# Changing an antibody Fv against an OmpR family regulator

The starting design was an antibody Fv modelled against a bacterial DNA-binding response regulator of the OmpR family, possibly just one domain of it. All structures and binding outcomes here are a computer model's predictions, not measurements.

Target: MDLPKSRVLLVEDEAMIAMALEDALTEAGFAVELANDAATAIDQLERGHDKVVAVVTDIRMPGSHSGWDVGRRARELRSDIPVIYCSGDKASEWSAQGVPGSIMLHKPFALAQLITAVSQLVNERSGGIHP

Starting design: VH: QVQLQESGAGLVKPSETLSLTCGVAGGSISNSYWSWIRQPPGKGLEWIGEILRSGKADYNPSLKSRVTISVDTSKSQFSLKLSSVTAADTAVYYCARMDFSFTSPIKYYYWGQGTLVTVSS VL: DIQMTQSPSILSASVGDRVTITCRASQSVKSDVAWYQQKPGKAPTLVIYDASNLQSGVPSRFSGTESGTEFTLTISSLQPDDFATYYCQQEYYYPFTFGQGTKLEIK

Structure prediction before any mutation:
């Protein structure tokens, strides 16, 4: 195993949710890098965004940063990074704060919906937007 | 009717490895956590760690260097190994299962009856 | 680690009393708190999950509430079967820490 798998940055503050989502993504063939808050996710992006093929982030997390900040920072660092938001909130916040071309998954969602969303965006781009 | 049963040696010598198995009867549910919790006699509860059916695990940092939890899906069993034990590891050890869903907030919790493990010279 | 500070350590009460047991988290754990009942020589049994959801089969005299980082288990009218030790546990951040326990004794 000398080459890294496609790596998804998973940003989820709730421990059991994070572990279950990471497990599902790994079963689907993705390497996963987990962050338990937005600040950690932003640090990980700043150090290694070139290895991130998609960002999956919860929106509301403890601390001074949100999933909106994660998505914005990802696109500032690499403008074509796929972004998927997970939220219990209404879609109106997504239209104002979501990055272009992102997907919103509304909680509660099935794990299959997440895998489909990630696969779709990653496959449309080999780690980014393909014109 | 999910039922859990702990088994393993009740007496372990200091510096050796404590080894327990939890047998699981009933129910095949894909969204489940399998955990170990311990309780020293007369004291409170301590979460040891948990594992998913796939083998993905997380551990209490206070025990992480000494603990391994594993699952054998073909035998419907999961296990605990705790290395380099001392008298402080004497406790009743419980296995537990928590069933959850991403499509419903309802959760179900199941515990084994517990097994005492004594660490003694 | 999240500290779960449970009070009181011992609570003496009579059948028919309304009692409350409190658990305070050292930081936000949202609603991810469970309450357990444990009788001597037995495994803990779940009473409340996610701060306020009554487990199936648990009598309706049990209830849970939350306010910020403070969580409360209430028994509205004690029955003989309710004398036990009660533990809270947070399930938001690993490790999933328990409170120290409250022993509910007959007065």
């Amino acid at each position: 195993m000398d080459l890294p798998k496609s790596r998804v940055l998973l940003v989820e503050d709730e421990a059991m949710i994070a572990m279950a989502l990471e497990d599902a993504l790994t079963e689907a063939g993705f390497a996963v890098e987990l962050a338990n808050d937005a600040a950690t996710a932003i640090d990980q992006l700043e150090r290694g965004h070139d290895k991130v093929v998609a960002v999956v982030t919860d929106i509301r997390m403890p601390g001074s940063h949100s999933g909106w900040d994660v998505g914005r920072r990802a696109r500032e660092l690499r403008s074509d990074i796929p972004v998927i938001y997970c939220s219990g909130d209404k879609a109106s916040e997504w239209s104002a704060q979501g990055v272009p071309g992102s997907i919103m998954l509304h909680k509660p969602f099935a794990l299959a919906q997440l895998i489909t969303a990630v696969s779709q965006l990653v496959n449309e781009r080999s780690g980014g937007i393909h014109p | 009717q999910v039922q859990l049963q702990e088994s393993g040696a009740g007496l372990v010598k200091p510096s050796e490895t404590l080894s327990l198995t939890c047998g699981v009867a009933g129910g095949s549910i894909s969204n489940s956590y399998w955990s170990w919790i311990r309780q020293p006699p007369g004291k409170g509860l301590e979460w040891i760690g948990e594992i998913l059916r796939s083998g993905k695990a997380d551990y209490n940092p206070s025990l992480k260097s000494r603990v391994t939890i594993s699952v054998d899906t073909s035998k419907s069993q999961f296990s605990l190994k705790l290395s380099s034990v001392t008298a402080a590891d004497t406790a009743v050890y419980y296995c537990a299962r928590m069933d959850f869903s991403f499509t419903s907030p309802i959760k179900y919790y199941y515990w084994g009856q517990g097994t005492l493990v004594t660490v003694s010279s | 680690d999240i500290q779960m500070t449970q009070s009181p350590s011992i609570l003496s009460a009579s059948v028919g009393d309304r009692v409350t047991i409190t658990c305070r988290a050292s930081q936000s754990v949202k609603s991810d708190v469970a309450w357990y009942q444990q009788k001597p020589g037995k495994a803990p049994t779940l009473v409340i999950y996610d701060a306020s959801n009554l487990q199936s089969g648990v009598p309706s005299r049990f209830s849970g509430t939350e306010s910020g980082t403070e969580f409360t288990l209430t028994i509205s009218s004690l029955q003989p079967d309710d004398f036990a030790t009660y533990y809270c546990q947070q399930e938001y951040y690993y490790p999933f820490t328990f409170g120290q326990g409250t022993k509910l004794e007959i007065k």

With each chain numbered sequentially, rather than by an antibody scheme, the Fv sat across the target helix running from A15 to E27. Heavy Y33 lay against target M16 and M19, while CDR-H2 reached E22 and D23. In CDR-H3, heavy F102 covered a hydrophobic patch of target I17, A20, L21 and L111. The light chain met the start of the helix and the acidic loop residues D13 and E14.

## Trial 1: heavy T103->D

Heavy T103->D, in CDR-H3, was predicted to improve binding greatly. Threonine had rested on target A110, whereas aspartate only grazed P108, F109 and A110. Elsewhere, light K30 gained a salt bridge to target E14, and light Y93 a hydrogen bond to target N36. The local contacts did not explain the gain, though the Fv may have settled more favorably overall. This became the current lead.

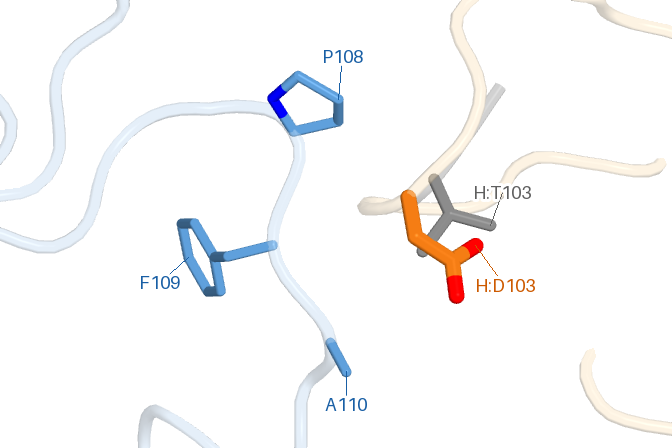
Heavy T103->D beside target P108, F109 and A110, with the old side chain gray, the new one orange and target residues blue. The close-ups each come from a single predicted structure, whose polar contacts are dashed; the discussion ignores those that don't recur across predictions.

## Trial 2: heavy Y33->G

Heavy Y33->G, in CDR-H1, was expected to hurt. Tyrosine had hydrogen-bonded to the backbone of target M16 and lain against M16 and M19, but glycine hardly reached M16. Lost packing or a looser loop may have outweighed a new salt bridge from heavy K107 to target E14. The change was dropped.

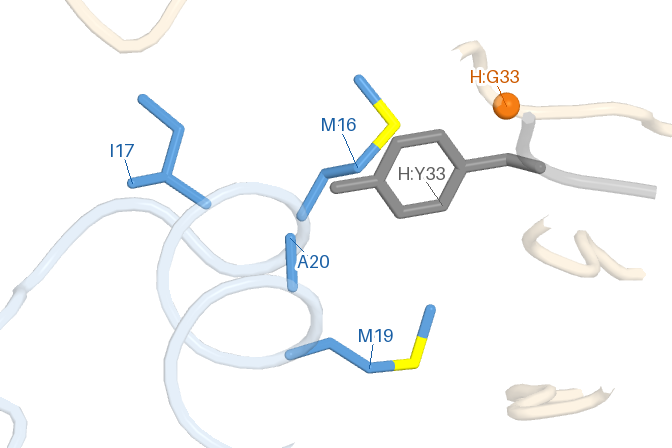
Heavy Y33->G near target M16, I17, M19 and A20.

## Trial 3: heavy S54->G + F102->V + D103->T

With heavy S54->G + F102->V + D103->T, the Fv was far less likely to bind, by the model. In the current lead, heavy S54 in CDR-H2 hydrogen-bonded to target D23, and heavy F102 touched target I17, L21, F109 and L111. The variant could not be placed reliably, so its contacts were unknown. Undoing the first trial probably contributed, but the three effects could not be separated, and none was kept.

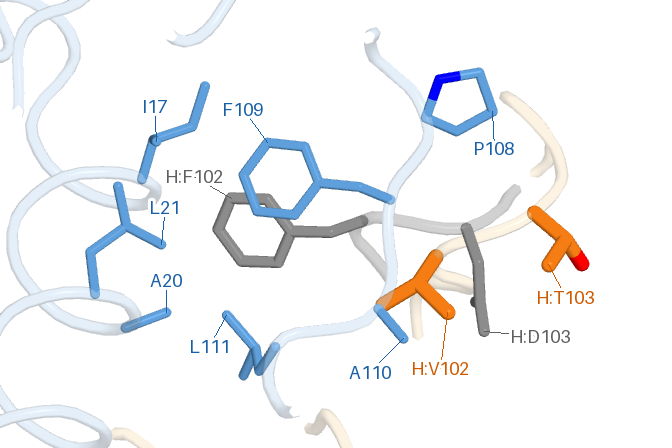
Heavy F102->V + D103->T laid onto the earlier pose, near target I17, L21, F109 and L111.

## Trial 4: heavy Y33->A

Heavy Y33->A left predicted binding about the same. Like glycine, alanine lost the hydrogen bond and only brushed target M16, while heavy F100 gained contact with that methionine. The tyrosine therefore seemed dispensable, and glycine's penalty may have come from flexibility or the missing methyl group. The current lead stood.

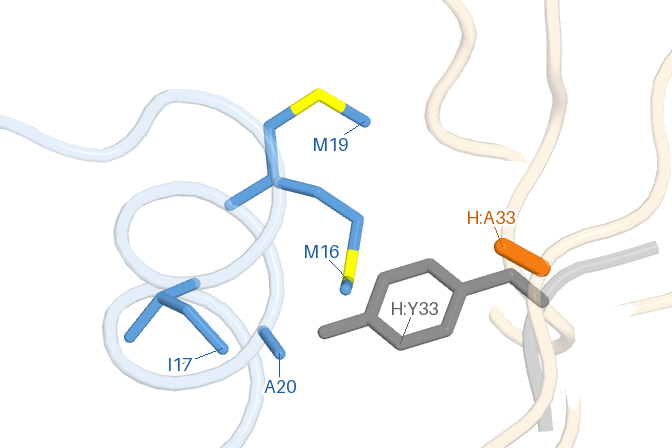
Heavy Y33->A with target M16, I17, M19 and A20.

## Trial 5: heavy D103->M

The heavy D103->M variant was predicted to bind much more weakly. Methionine packed against target F109 and A110, which aspartate had only skimmed, but light Y93 lost its hold on target N36. As with threonine, closer packing here coincided with poorer light-chain contact, hinting at a shift in how the Fv sat. Aspartate stayed.

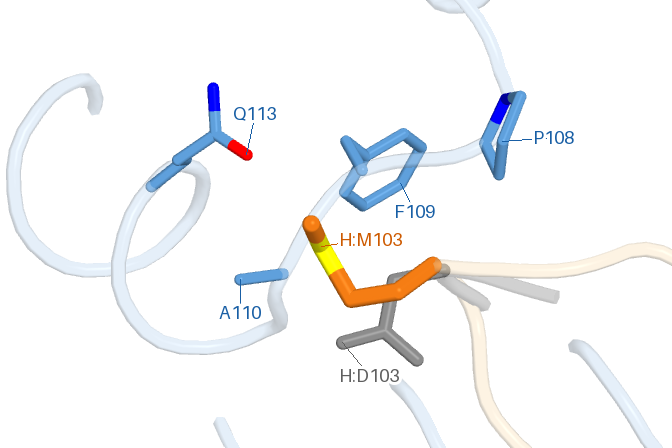
Heavy D103->M beside target P108, F109, A110 and Q113.

## Trial 6: heavy D103->V

Heavy D103->V was expected to hurt badly. The model found no dependable placement, leaving nothing to compare with aspartate's faint contact along target P108 to A110. Valine resembles threonine in shape and also lacks a charge, so losing the carboxylate may have mattered. It was discarded.

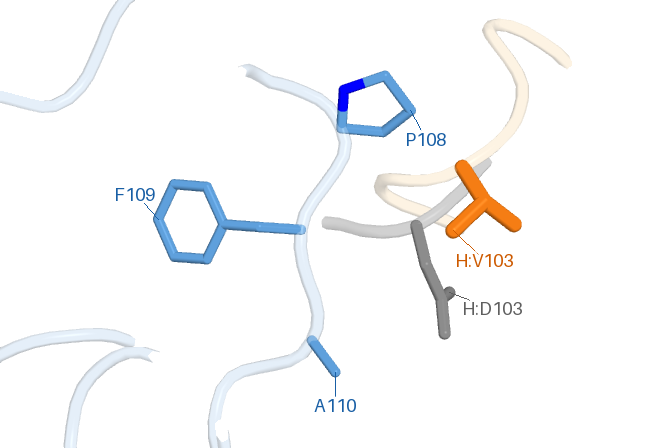
Heavy D103->V laid onto the earlier pose, beside target P108, F109 and A110.

## Trial 7: light Y92->W

Light Y92->W, in CDR-L3, was predicted to impair binding severely. Tyrosine had lain along target D13 and E14, hydrogen-bonded to D13 and made a backbone-to-backbone hydrogen bond with A15. The variant's binding position was uncertain, but the larger indole may have been too bulky for this close approach. Tyrosine remained.

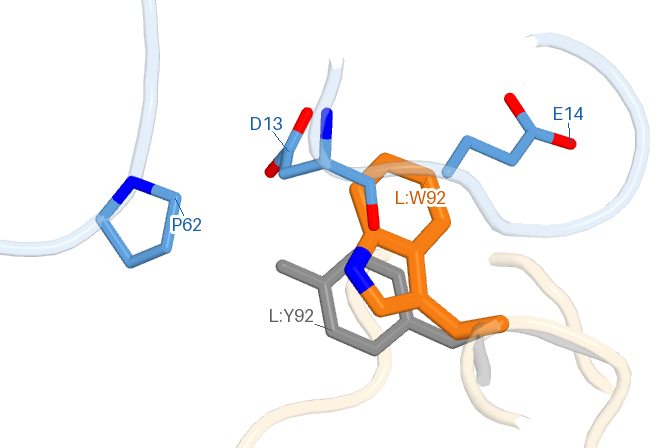
Light Y92->W near target D13, E14 and P62.

## Trial 8: heavy F100->V

Heavy F100->V, in CDR-H3, made little difference to predicted binding. Phenylalanine had only grazed target I17, and valine leaned on M16 instead. Trading one modest hydrophobic contact for another suggested that the ring was not essential. The current lead was unchanged.

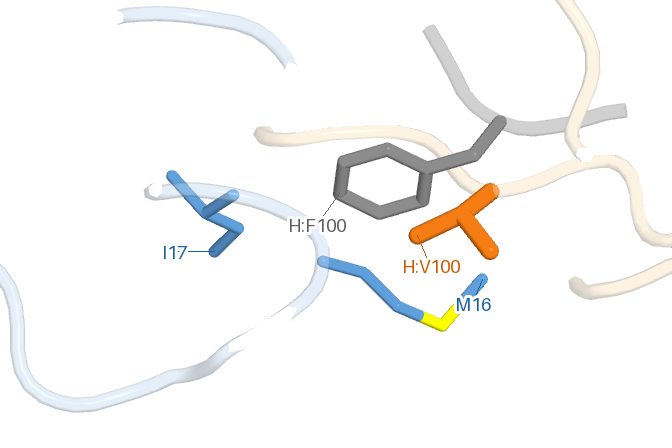
Heavy F100->V beside target M16 and I17.

## Trial 9: heavy L52->V + heavy F102->I + light Y92->F

Together, heavy L52->V + heavy F102->I + light Y92->F were predicted to impair binding greatly. In CDR-H2, valine kept target M19 but lost D23. Isoleucine touched the same hydrophobic patch as heavy F102 had, and light F92 lacked the hydroxyl that had bonded to target D13. Light K30 lost its salt bridge to target E14, while heavy R53 gained one to E27. The smaller side chains may have fitted less snugly, but no single change could be blamed. All were dropped.

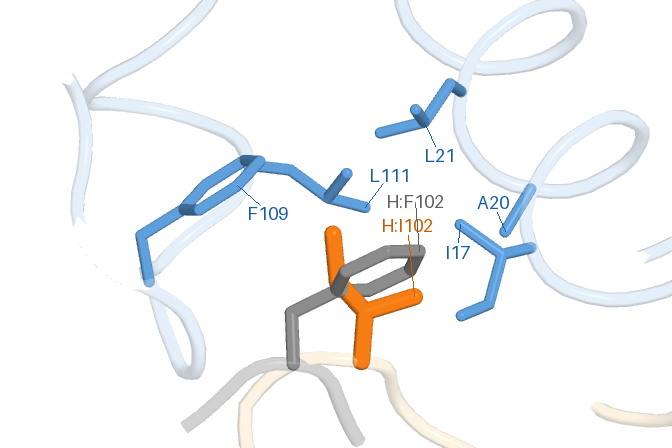
Heavy F102->I among target I17, A20, L21, F109 and L111.

## Trial 10: light Y92->L

With light Y92->L, the Fv was about as likely to bind as before, by the model. Leucine gave up the hydrogen bond to target D13 but preserved the packing along D13 and E14 and the backbone bond to A15. Considered alongside tryptophan, this suggested that fit mattered more than a hydroxyl or an aromatic ring. Leucine was not adopted.

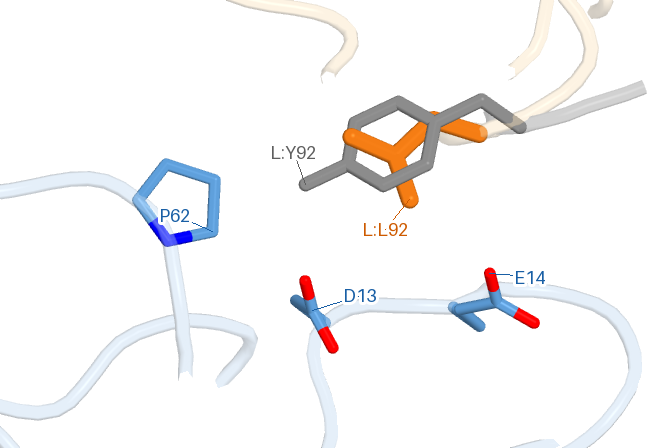
Light Y92->L with target D13, E14 and P62.

## Trial 11: heavy D103->A

Much weaker binding was predicted for heavy D103->A. No trustworthy complex emerged to show what replaced aspartate's slight contact with the target loop. Since alanine is small, bulk alone could not explain the losses at this position, and aspartate's charge or polarity seemed the likelier factor. The current lead kept it.

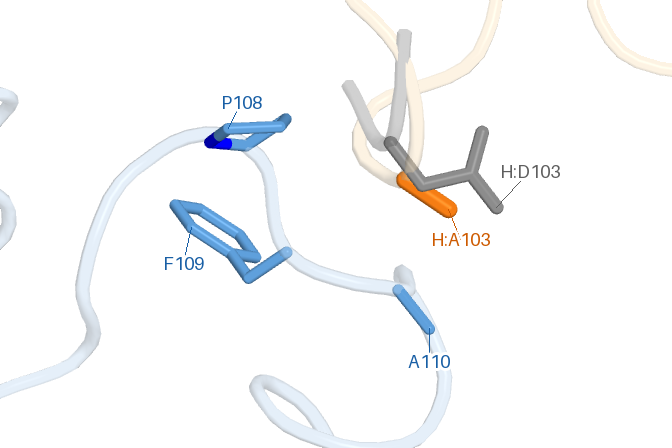
Heavy D103->A near target P108, F109 and A110.

## Trial 12: heavy D58->F

Heavy D58->F, in CDR-H2, made binding less likely, by the model. The ring rested on target M19, which aspartate had scarcely reached, while heavy K56 lost contact with target D23. Phenylalanine usually pairs well with methionine, so the contacts did not clearly explain the loss. The change was set aside.

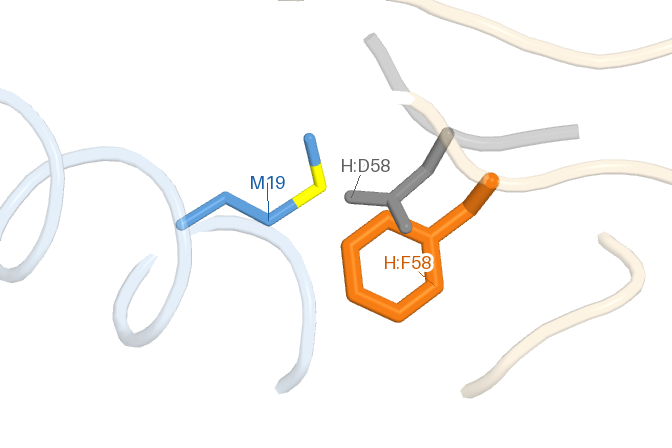
Heavy D58->F beside target M19.

## Trial 13: light Y93->R

Light Y93->R, in CDR-L3, was expected to help. Tyrosine had touched and hydrogen-bonded to target N36. Arginine bonded to the backbones of both D13 and N36, and neighboring light Y92 gained contact with target P62. A long, positive side chain with several hydrogen-bond donors plausibly suited backbone carbonyls in these acidic surroundings. This variant became the current lead.

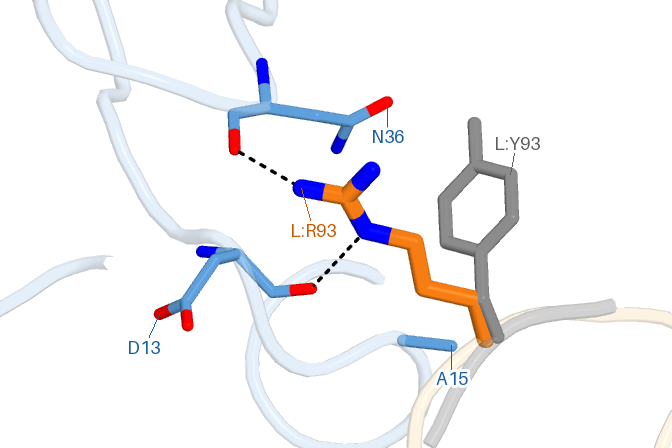
Light Y93->R with target D13, A15 and N36.

## Trial 14: light Y94->K

Light Y94->K, also in CDR-L3, was expected neither to help nor to hurt. Tyrosine had touched target A15 and M19, and lysine kept only M19, presumably through its hydrocarbon stem. Heavy Y33 and S54 lost their hydrogen bonds to target M16 and D23, with no evident net cost. The current lead remained as it was.

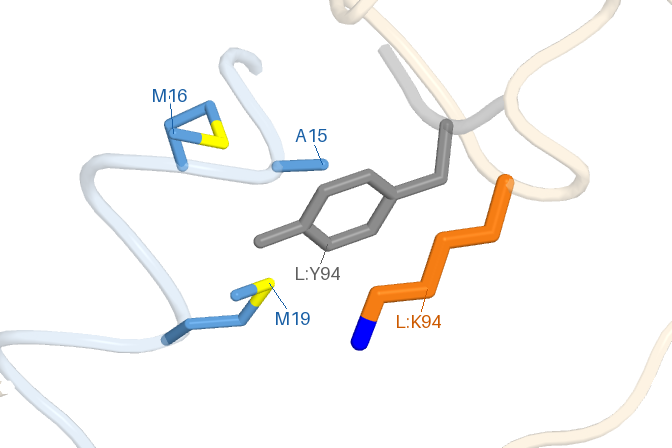
Light Y94->K near target A15, M16 and M19.

## Trial 15: heavy Y33->F + heavy P105->D + light Y94->K

The variant carrying heavy Y33->F + heavy P105->D + light Y94->K was predicted to bind more tightly. Without a hydroxyl, heavy F33 lost the bond to target M16 and lay on M19 and A20. Light K94 touched target A15 and M19, as tyrosine had. Heavy position 105, in CDR-H3, had no consistent target contact before or after.

CDR-H2 also traded contacts: heavy R53 gained a salt bridge to target D23 as heavy S54 lost its hydrogen bond there. Better charge pairing may have contributed. The lysine had been neutral alone and the other changes were never isolated, so the credit belonged to the combination, which was kept.

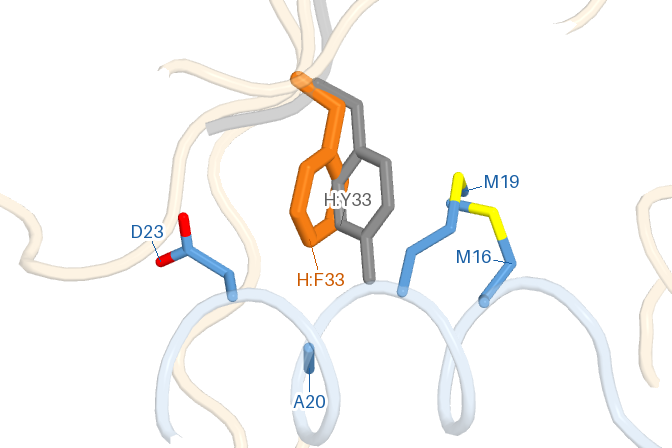
Heavy Y33->F, with the old binder laid onto the new pose, near target M16, M19, A20 and D23.

## The final design

The best design came from trial 15 and carried heavy Y33->F + T103->D + P105->D and light Y93->R + Y94->K. It was predicted to bind far more tightly than the start, with a confidently modelled interface.

Final design: VH: QVQLQESGAGLVKPSETLSLTCGVAGGSISNSFWSWIRQPPGKGLEWIGEILRSGKADYNPSLKSRVTISVDTSKSQFSLKLSSVTAADTAVYYCARMDFSFDSDIKYYYWGQGTLVTVSS VL: DIQMTQSPSILSASVGDRVTITCRASQSVKSDVAWYQQKPGKAPTLVIYDASNLQSGVPSRFSGTESGTEFTLTISSLQPDDFATYYCQQEYRKPFTFGQGTKLEIK

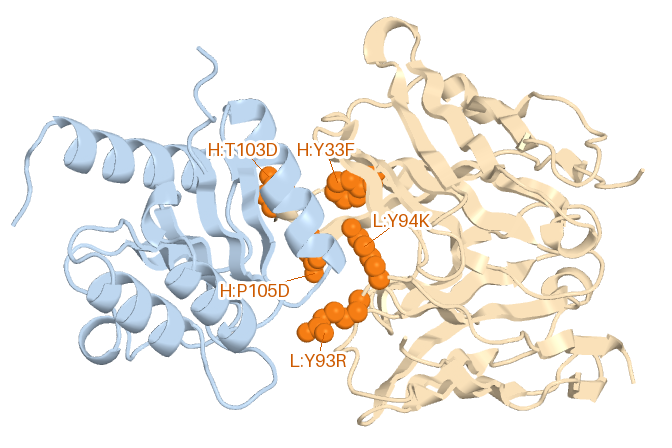
The whole final complex, with the target pale blue, the binder pale orange and side chains that differ from the start as orange spheres.

## What this target wants from a binder

The predictions favored a hydrophobic center. Heavy F33, L52, M98 and F100 and light F96 covered the helix around target M16, M19 and A20, while heavy F102 met I17, L21, F109 and L111. Positive side chains suited the acidic rim, with heavy R53 at target D23 and E27, heavy K56 at E22, light K30 at D13, and light R93 reaching the backbone of N36.

The clearest preference was for aspartate at heavy 103, despite its sparse contacts. Light 92 accepted tyrosine or leucine, both preserving the backbone bond to target A15. Heavy 33 tolerated alanine, heavy 100 valine and light 94 lysine.

The predictions argued against threonine, methionine, valine or alanine at heavy 103, glycine at heavy 33, tryptophan at light 92 and phenylalanine at heavy 58. Shrinking heavy F102 looked risky, although it was tried only in combinations. Extra hydrophobic contact alone was a poor guide to tighter predicted binding.